# Shaping a minibinder against a RimI-like acetylase

The binder covered a mixed surface on the ribosomal protein S18 acetylase RimI-like enzyme from Kribbella: a helix bearing charged and hydrophobic side chains, neighboring strands that presented arginines, and a loop containing phenylalanine and proline. All structures and binding changes described here came from computation, not experiment.

Target sequence: MSDVDGLVIERHDAISTAKLRDDILPVYAASHDDQMYDPWFHPDQFWERLVDLYLPGRDFELVAGRIAGVVVGYAFGSPRDQHGAIWDDLHSAYPGWGLPAESEPLYMFREFATDPEHQRKGVGRRVHDALLEGRPEPAAELLVRKDNVPAQAAYRSWGWVQLGEKQPFPDSPVFDRLVLNLRPA

Starting binder, 67 residues: MKTLEEAERYAMEHGSPEDQRRFARNLAFFLGQGGDVGSDDEAAYKALEVLAEKTGDPALKAFLAQR

A model of the two together, with the target as the first chain:
């Protein structure tokens, strides 16, 4: 039985996700309300990035959680091919994970948001787990702001661990880079 | 559904200078958060080089310099 009564999990490919603007943006806006001083976080700019950059990705998937027909949480990602530094970093930091010597694609967990009124009630965990369920990649990767205390705590409680930091663009925040073993023993 | 190459071409051909700068910064962030993926990355970096020259954006030049 689900920890969250009435939660319905939906899976969407890129074509289906493109039709969900009015379902997703309210959750995005509510979960980023304190960041609206920065145009980067404006809902229209987020949607532009999704459409232009993320939806074209191989095997794009979005998981949405609905209660009473309303999206209250979502996550999306796609695999990415890896050649080079992160594979070496994983072997150095987590030799006990038993990753193969030859690099394999990693799963990029790109976005995760929960309606603030449903946070810490299991919606986020259900959406997170549904996106990663059945993924063939050996590990997943995400970036999270250092000051996003609730997300940091949630990710760590779900088994994500540190693999350094990353500043994707010169005027972006420095993010923590977290990784998750998708093939635990 | 449009490809990343189609989005790049649209921004270059039809975008205002503001649109081009915004697209280029979005593309740079996308590459920076996971930019070591195959041939799509190579095409994207080439497009970003063109947009950095066209817009004159110092942040884009700094990004490209640290590759």
């Amino acid at each position: 039985m689900s920890d969250v009564d009435g939660l319905v999990i939906e899976r969407h490919d890129a074509i289906s996700t493109a039709k969900l603007r009015d379902d997703i943006l309210p959750v995005y806006a509510a979960s980023h309300d304190d960041q609206m001083y920065d145009p980067w976080f404006h809902p229209d700019q987020f949607w532009e990035r999704l459409v232009d950059l993320y939806l074209p990705g191989r095997d794009f998937e979005l998981v949405a959680g609905r209660i009473a027909g309303v999206v209250v949480g979502y996550a999306f990602g796609s695999p990415r091919d890896q050649h080079g530094a992160i594979w070496d970093d994983l072997h150095s930091a987590y030799p006990g994970w038993g990753l193969p010597a030859e690099s394999e694609p990693l799963y990029m967990f790109r976005e995760f948001a929960t309606d603030p009124e449903h946070q810490r009630k299991g919606v986020g965990r259900r959406v997170h787990d549904a996106l990663l369920e059945g993924r063939p990649e050996p590990a997943a990767e995400l970036l999270v702001r250092k000051d996003n205390v609730p997300a940091q705590a949630a990710y760590r409680s779900w088994g994500w661990v540190q693999l350094g930091e990353k500043q994707p663009f010169p005027d972006s925040p420095v993010f923590d880079r977290l990784v998750l073993n998708l093939r635990p023993a | 559904m449009k490809t990343l190459e189609e989005a790049e071409r649209y921004a270059m051909e039809h975008g205002s200078p503001e649109d081009q700068r915004r697209f280029a910064r979005n593309l740079a962030f996308f590459l920076g958060q996971g930019g070591d993926v195959g041939s799509d990355d190579e095409a994207a970096y080439k497009a970003l080089e063109v947009l950095a020259e066209k817009t004159g954006d110092p942040a884009l030049k700094a990004f490209l310099a640290q590759r």

The binder's second helix ran from target Glu48, Asp52 and Leu53 toward target Phe169, where its fourth helix also rested. Each design was made from, and compared with, the best so far, called the working design.

## 1. F30S

F30S weakened predicted binding. In the binder's second helix, Phe30 had rested against target Leu53 and Tyr54. Serine gave up that packing and hydrogen-bonded to target Arg110. The polar gains, and new contacts by neighboring residues, apparently could not replace the ring.

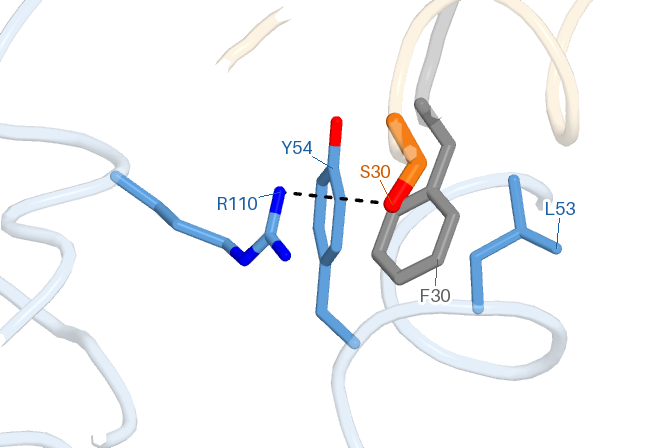
F30S near Leu53, Tyr54 and Arg110, with the old side chain gray, the new one orange and target residues blue. Dashes in these pictures mark polar contacts in a single prediction; the discussion ignores those that don't recur across predictions.

## 2. Q20R/G32N/Q33E/D36N

Predicted affinity was essentially unchanged by Q20R/G32N/Q33E/D36N. Binder Glu33 formed a salt bridge with target Arg110, and binder Asn36 hydrogen-bonded to target Leu53, Ser78 and Arg110. Binder Asn32 reached target Pro168, while Arg20 found no steady partner. Lost packing along the target's Phe169 loop may have offset the gains, and the edits were dropped.

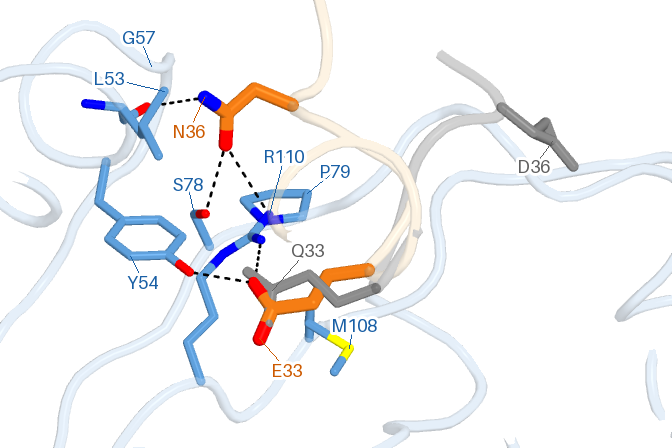
D36N and Q33E near target Leu53, Tyr54, Ser78 and Arg110.

## 3. V37Y

V37Y was expected to enhance affinity and gave the new working design. In the loop after the binder's second helix, valine had touched target Arg80. Tyrosine instead lay against target Gly57 and hydrogen-bonded to the backbone of target Leu53. Its long, hydroxyl-tipped side chain probably anchored the loop where valine could not reach.

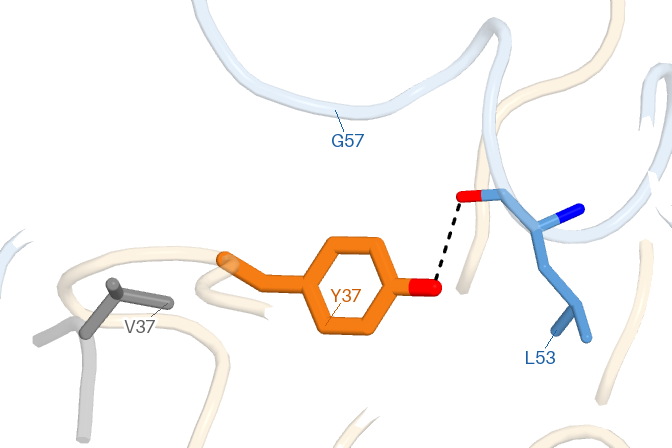
V37Y beside target Leu53 and Gly57.

## 4. L4V/N26M/D36E/F63Y

With L4V/N26M/D36E/F63Y, predicted affinity decreased sharply. Binder Asp36 had formed a salt bridge with target Arg58 and contacted Arg80 and Asp81; the longer glutamate met only target His83. Binder Met26 traded target Leu53 for Trp40 and Glu48, Val4 lacked steady contact, and Tyr63 kept its partners. Binder Lys2 and Ala7 also lost target Asp52. No single edit could be blamed.

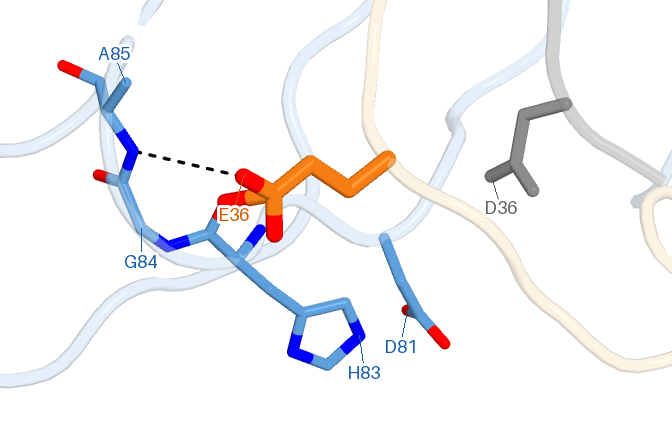
D36E near target Asp81 and His83.

## 5. A7Q/G32N/Q33P/Y37P

The calculation strongly disfavored A7Q/G32N/Q33P/Y37P. The binder shifted, and its Pro37 lost the tyrosine's hold on target Leu53 and Gly57. Binder Gln7, Asn32 and Pro33 found hydrogen bonds to target Asp52, Glu141 and Lys166, respectively. Proline restricts the backbone, so placing it at the helix end and in the loop may have distorted this region.

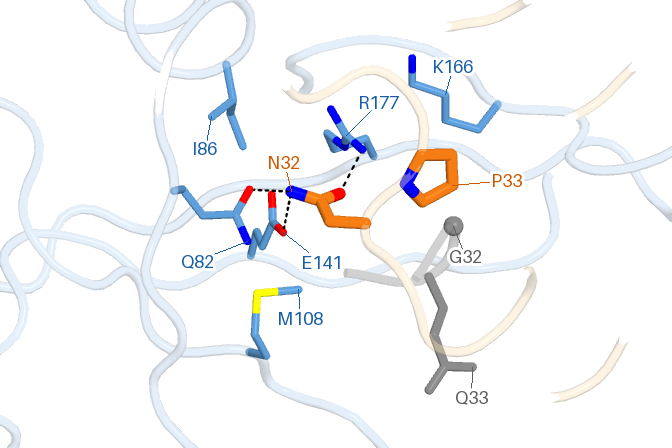
Q33P and G32N near target Met108, Glu141 and Lys166.

## 6. F30M

F30M was inferior by the score. Methionine preserved the binder's packing against target Leu53 and Tyr54 but lost the contact Phe30 made with target Arg110 in the working design. A flat ring may have suited this site better than a flexible chain.

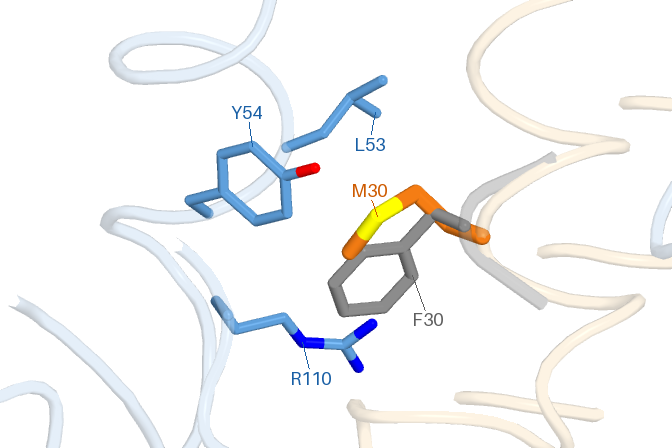
F30M among target Leu53, Tyr54 and Arg110.

## 7. F23I/G34K

Predicted binding was much weaker with F23I/G34K. In the binder's second helix, Phe23 had covered target Asp52 and Leu53, whereas isoleucine only grazed target Glu48. Binder Lys34 kept the backbone hydrogen bond to target Arg80 but brought a positive side chain against it. Binder residues 30 and 33 also lost target Arg110. Either edit could have contributed.

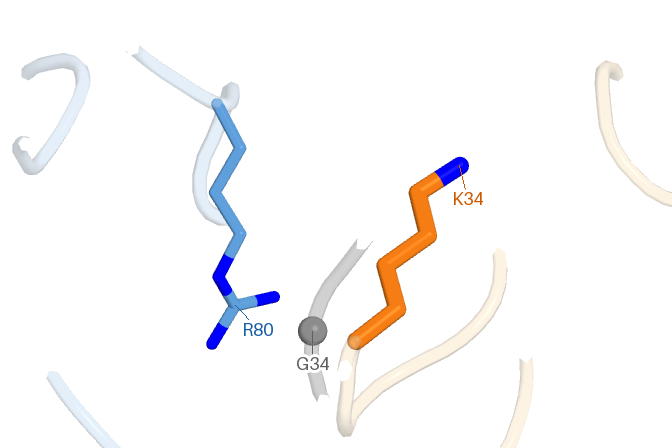
G34K beside target Arg80.

## 8. A59V

A59V was expected to reduce affinity. In the binder's fourth helix, alanine had touched target Phe169, and valine reached Pro170 and Asp171 too, while binder Gln33 lost its hydrogen bond to target Arg110. The contacts offered no clear explanation, although branching close to the backbone makes valine a poor helix former.

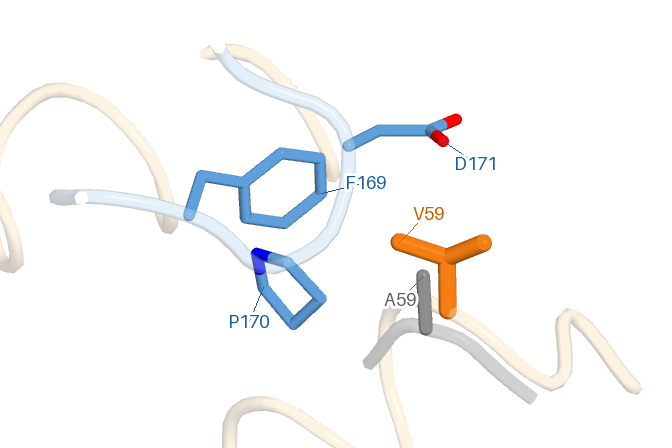
A59V against target Phe169, Pro170 and Asp171.

## 9. F23G

F23G caused a large decrease in predicted affinity. Removing the ring erased this position's contacts with target Asp52 and Leu53, and binder Met1 and Ala7 lost their partners too. Phe23 therefore seemed to help seat the binder's N-terminal region, though glycine may also have loosened the helix.

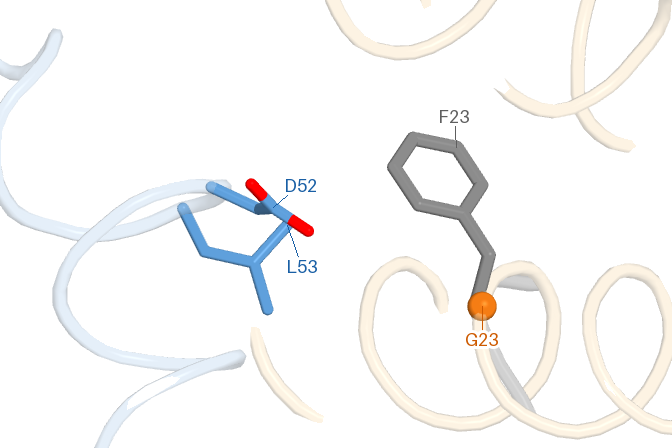
F23G opposite target Asp52 and Leu53.

## 10. Q33A/A59L

Predicted affinity increased with Q33A/A59L, which became the working design. Binder Ala33 kept contact with target Pro168 but gave up the hydrogen bond to Arg110, so that bond was evidently dispensable here. Binder Leu59 spanned target Phe169 and Asp171, and binder Phe29 now reached Phe169 too. Leucine suits helices better than valine, but neither edit was tested alone.

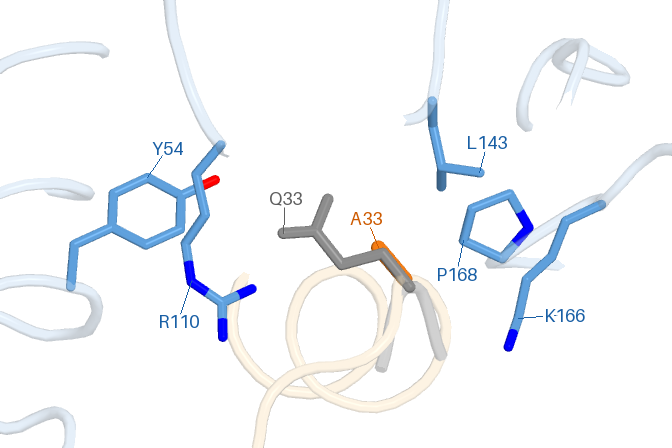
Q33A near target Arg110 and Pro168.

## 11. F23L/L60Y

F23L/L60Y was far inferior by the score. Binder Leu23 lost target Leu53 and only brushed Asp52, and binder Ala7 again let go of Asp52. Binder Tyr60 met target Phe169 as leucine had. The pattern suggested that an aliphatic side chain could not replace Phe23, although Tyr60 may have shared the cost.

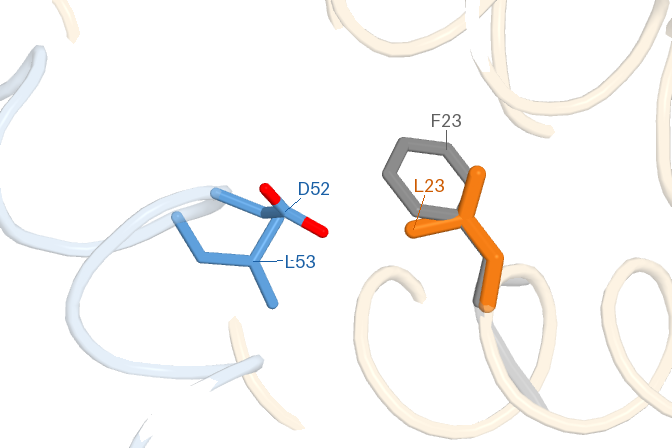
F23L opposite target Asp52 and Leu53.

## 12. L59A/F63M

L59A/F63M made predicted binding far weaker. Both fourth-helix positions still touched target Phe169, but binder Ala59 lost target Asp171 and binder Met63 lost target Pro170. Farther away, binder Tyr37 slipped off target Pro56 and Gly57. Thinner coverage of the Phe169 loop was a plausible cause.

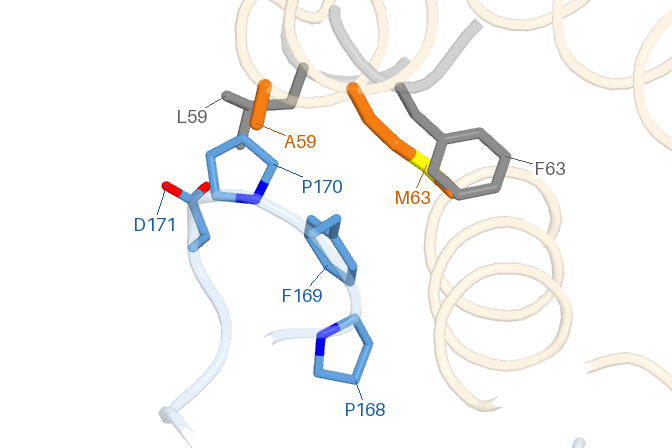
F63M and L59A along target Phe169, Pro170 and Asp171.

## 13. M1V/F30M/G35M/A62E

The calculation favored M1V/F30M/G35M/A62E, and it took over as the working design. Binder Val1 added target Ile15 to its contacts with Ala14 and Leu55, and binder Glu62 settled against target Pro170. Binder Met30 exchanged target Arg110 for Arg49, while binder Met35 lay against target Tyr54 and Arg110.

F30M alone had been disfavored. Met35 may have compensated by covering Arg110, or the other edits may simply have outweighed the cost.

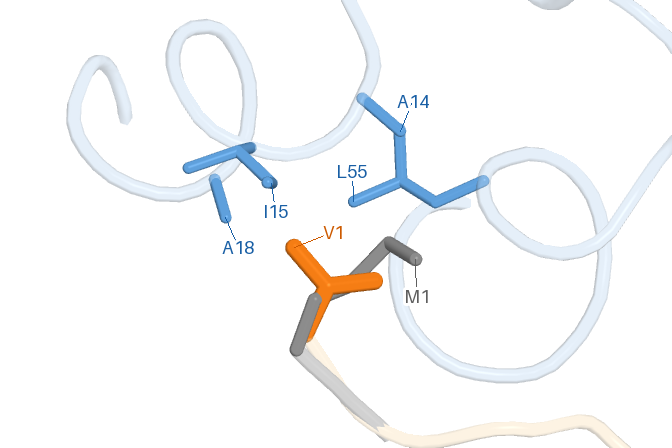
M1V near target Ala14, Ile15 and Leu55.

## 14. F29I/F63L

Predicted affinity fell steeply with F29I/F63L. In the binder's second helix, Phe29 had nestled among target Trp40, Pro168, Phe169, Ser172 and Phe175; isoleucine retained only Pro168 and Phe175. Binder Leu63 lost target Pro170. The smaller side chains probably left this ring-rich surface underfilled, though their effects were not separated.

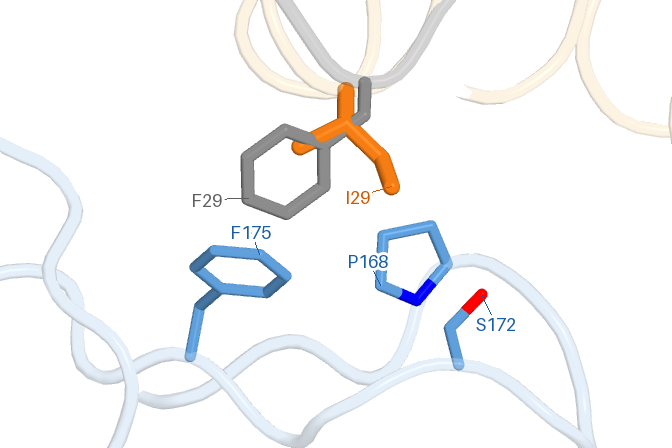
F29I near target Pro168, Ser172 and Phe175.

## 15. F29M/D36Y/Y37W/F63Y

F29M/D36Y/Y37W/F63Y was expected to reduce affinity greatly. Binder Met29 lost target Trp40 and Phe169, and binder Tyr63 lost target Pro170. Binder Tyr36 gave up hydrogen bonds to target Arg58 and Asp81. Binder Trp37 spread onto target Tyr54 and Arg110 but lacked tyrosine's bond to the Leu53 backbone. Its broader packing apparently could not cover the combined losses.

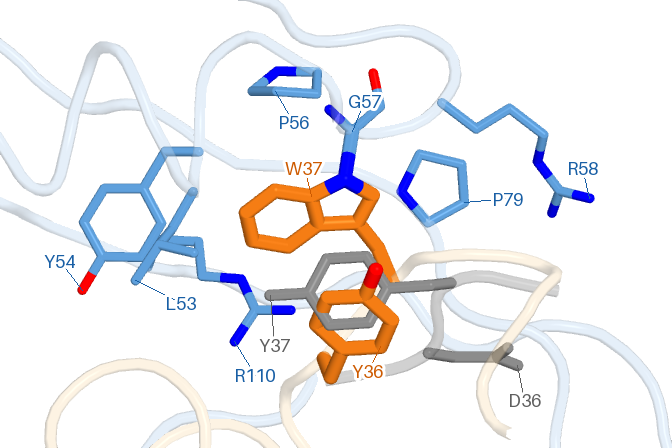
Y37W and D36Y near target Leu53, Tyr54, Arg58 and Arg110.

## What the target wanted

Design 13 was the overall best, carrying M1V/F30M/Q33A/G35M/V37Y/A59L/A62E. Its predicted binding was much stronger than the starting binder's, and its interface was modelled with confidence.

Final binder: VKTLEEAERYAMEHGSPEDQRRFARNLAFMLGAGMDYGSDDEAAYKALEVLAEKTGDPLLKEFLAQR

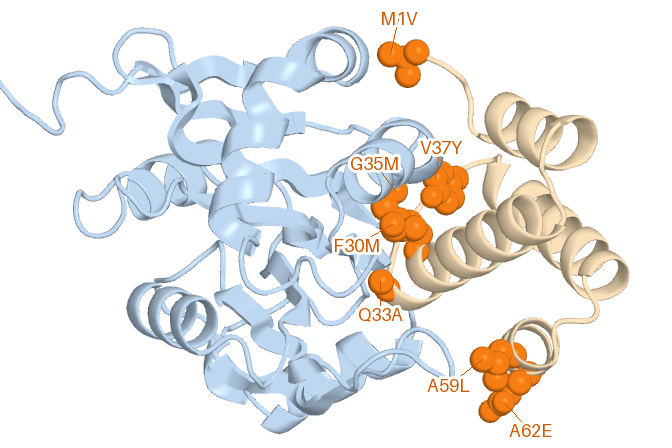
The final complex, with the target pale blue, the binder pale orange and side chains that differ from the start as orange spheres.

Around target Leu53 and Tyr54, the predictions favored phenylalanine at binder position 23, a large nonpolar side chain at 30, and tyrosine at 37, which combined packing with a hydrogen bond to the target's backbone. Methionine at 30 was favored only within the group of edits that included Met35.

Around target Pro168, Phe169 and Pro170, the predictions favored binder Phe29 and Phe63 together with Leu59, although that evidence came from combined edits. Alanine sufficed at binder position 33. Binder Asp36 contacted target Arg58, Arg80 and Asp81, and salt bridges joined binder Lys2, Arg22 and Arg25 to target Asp52, Glu48 and Asp171, respectively, though those bridging residues were never varied.

The calculations argued against shrinking the binder's aromatic anchors, against serine at 30 or valine at 59, and, less certainly, against proline at 33 and 37. Extra polar contacts did not by themselves ensure stronger predicted binding; the favored designs kept the hydrophobic patches covered and extended the packing around them.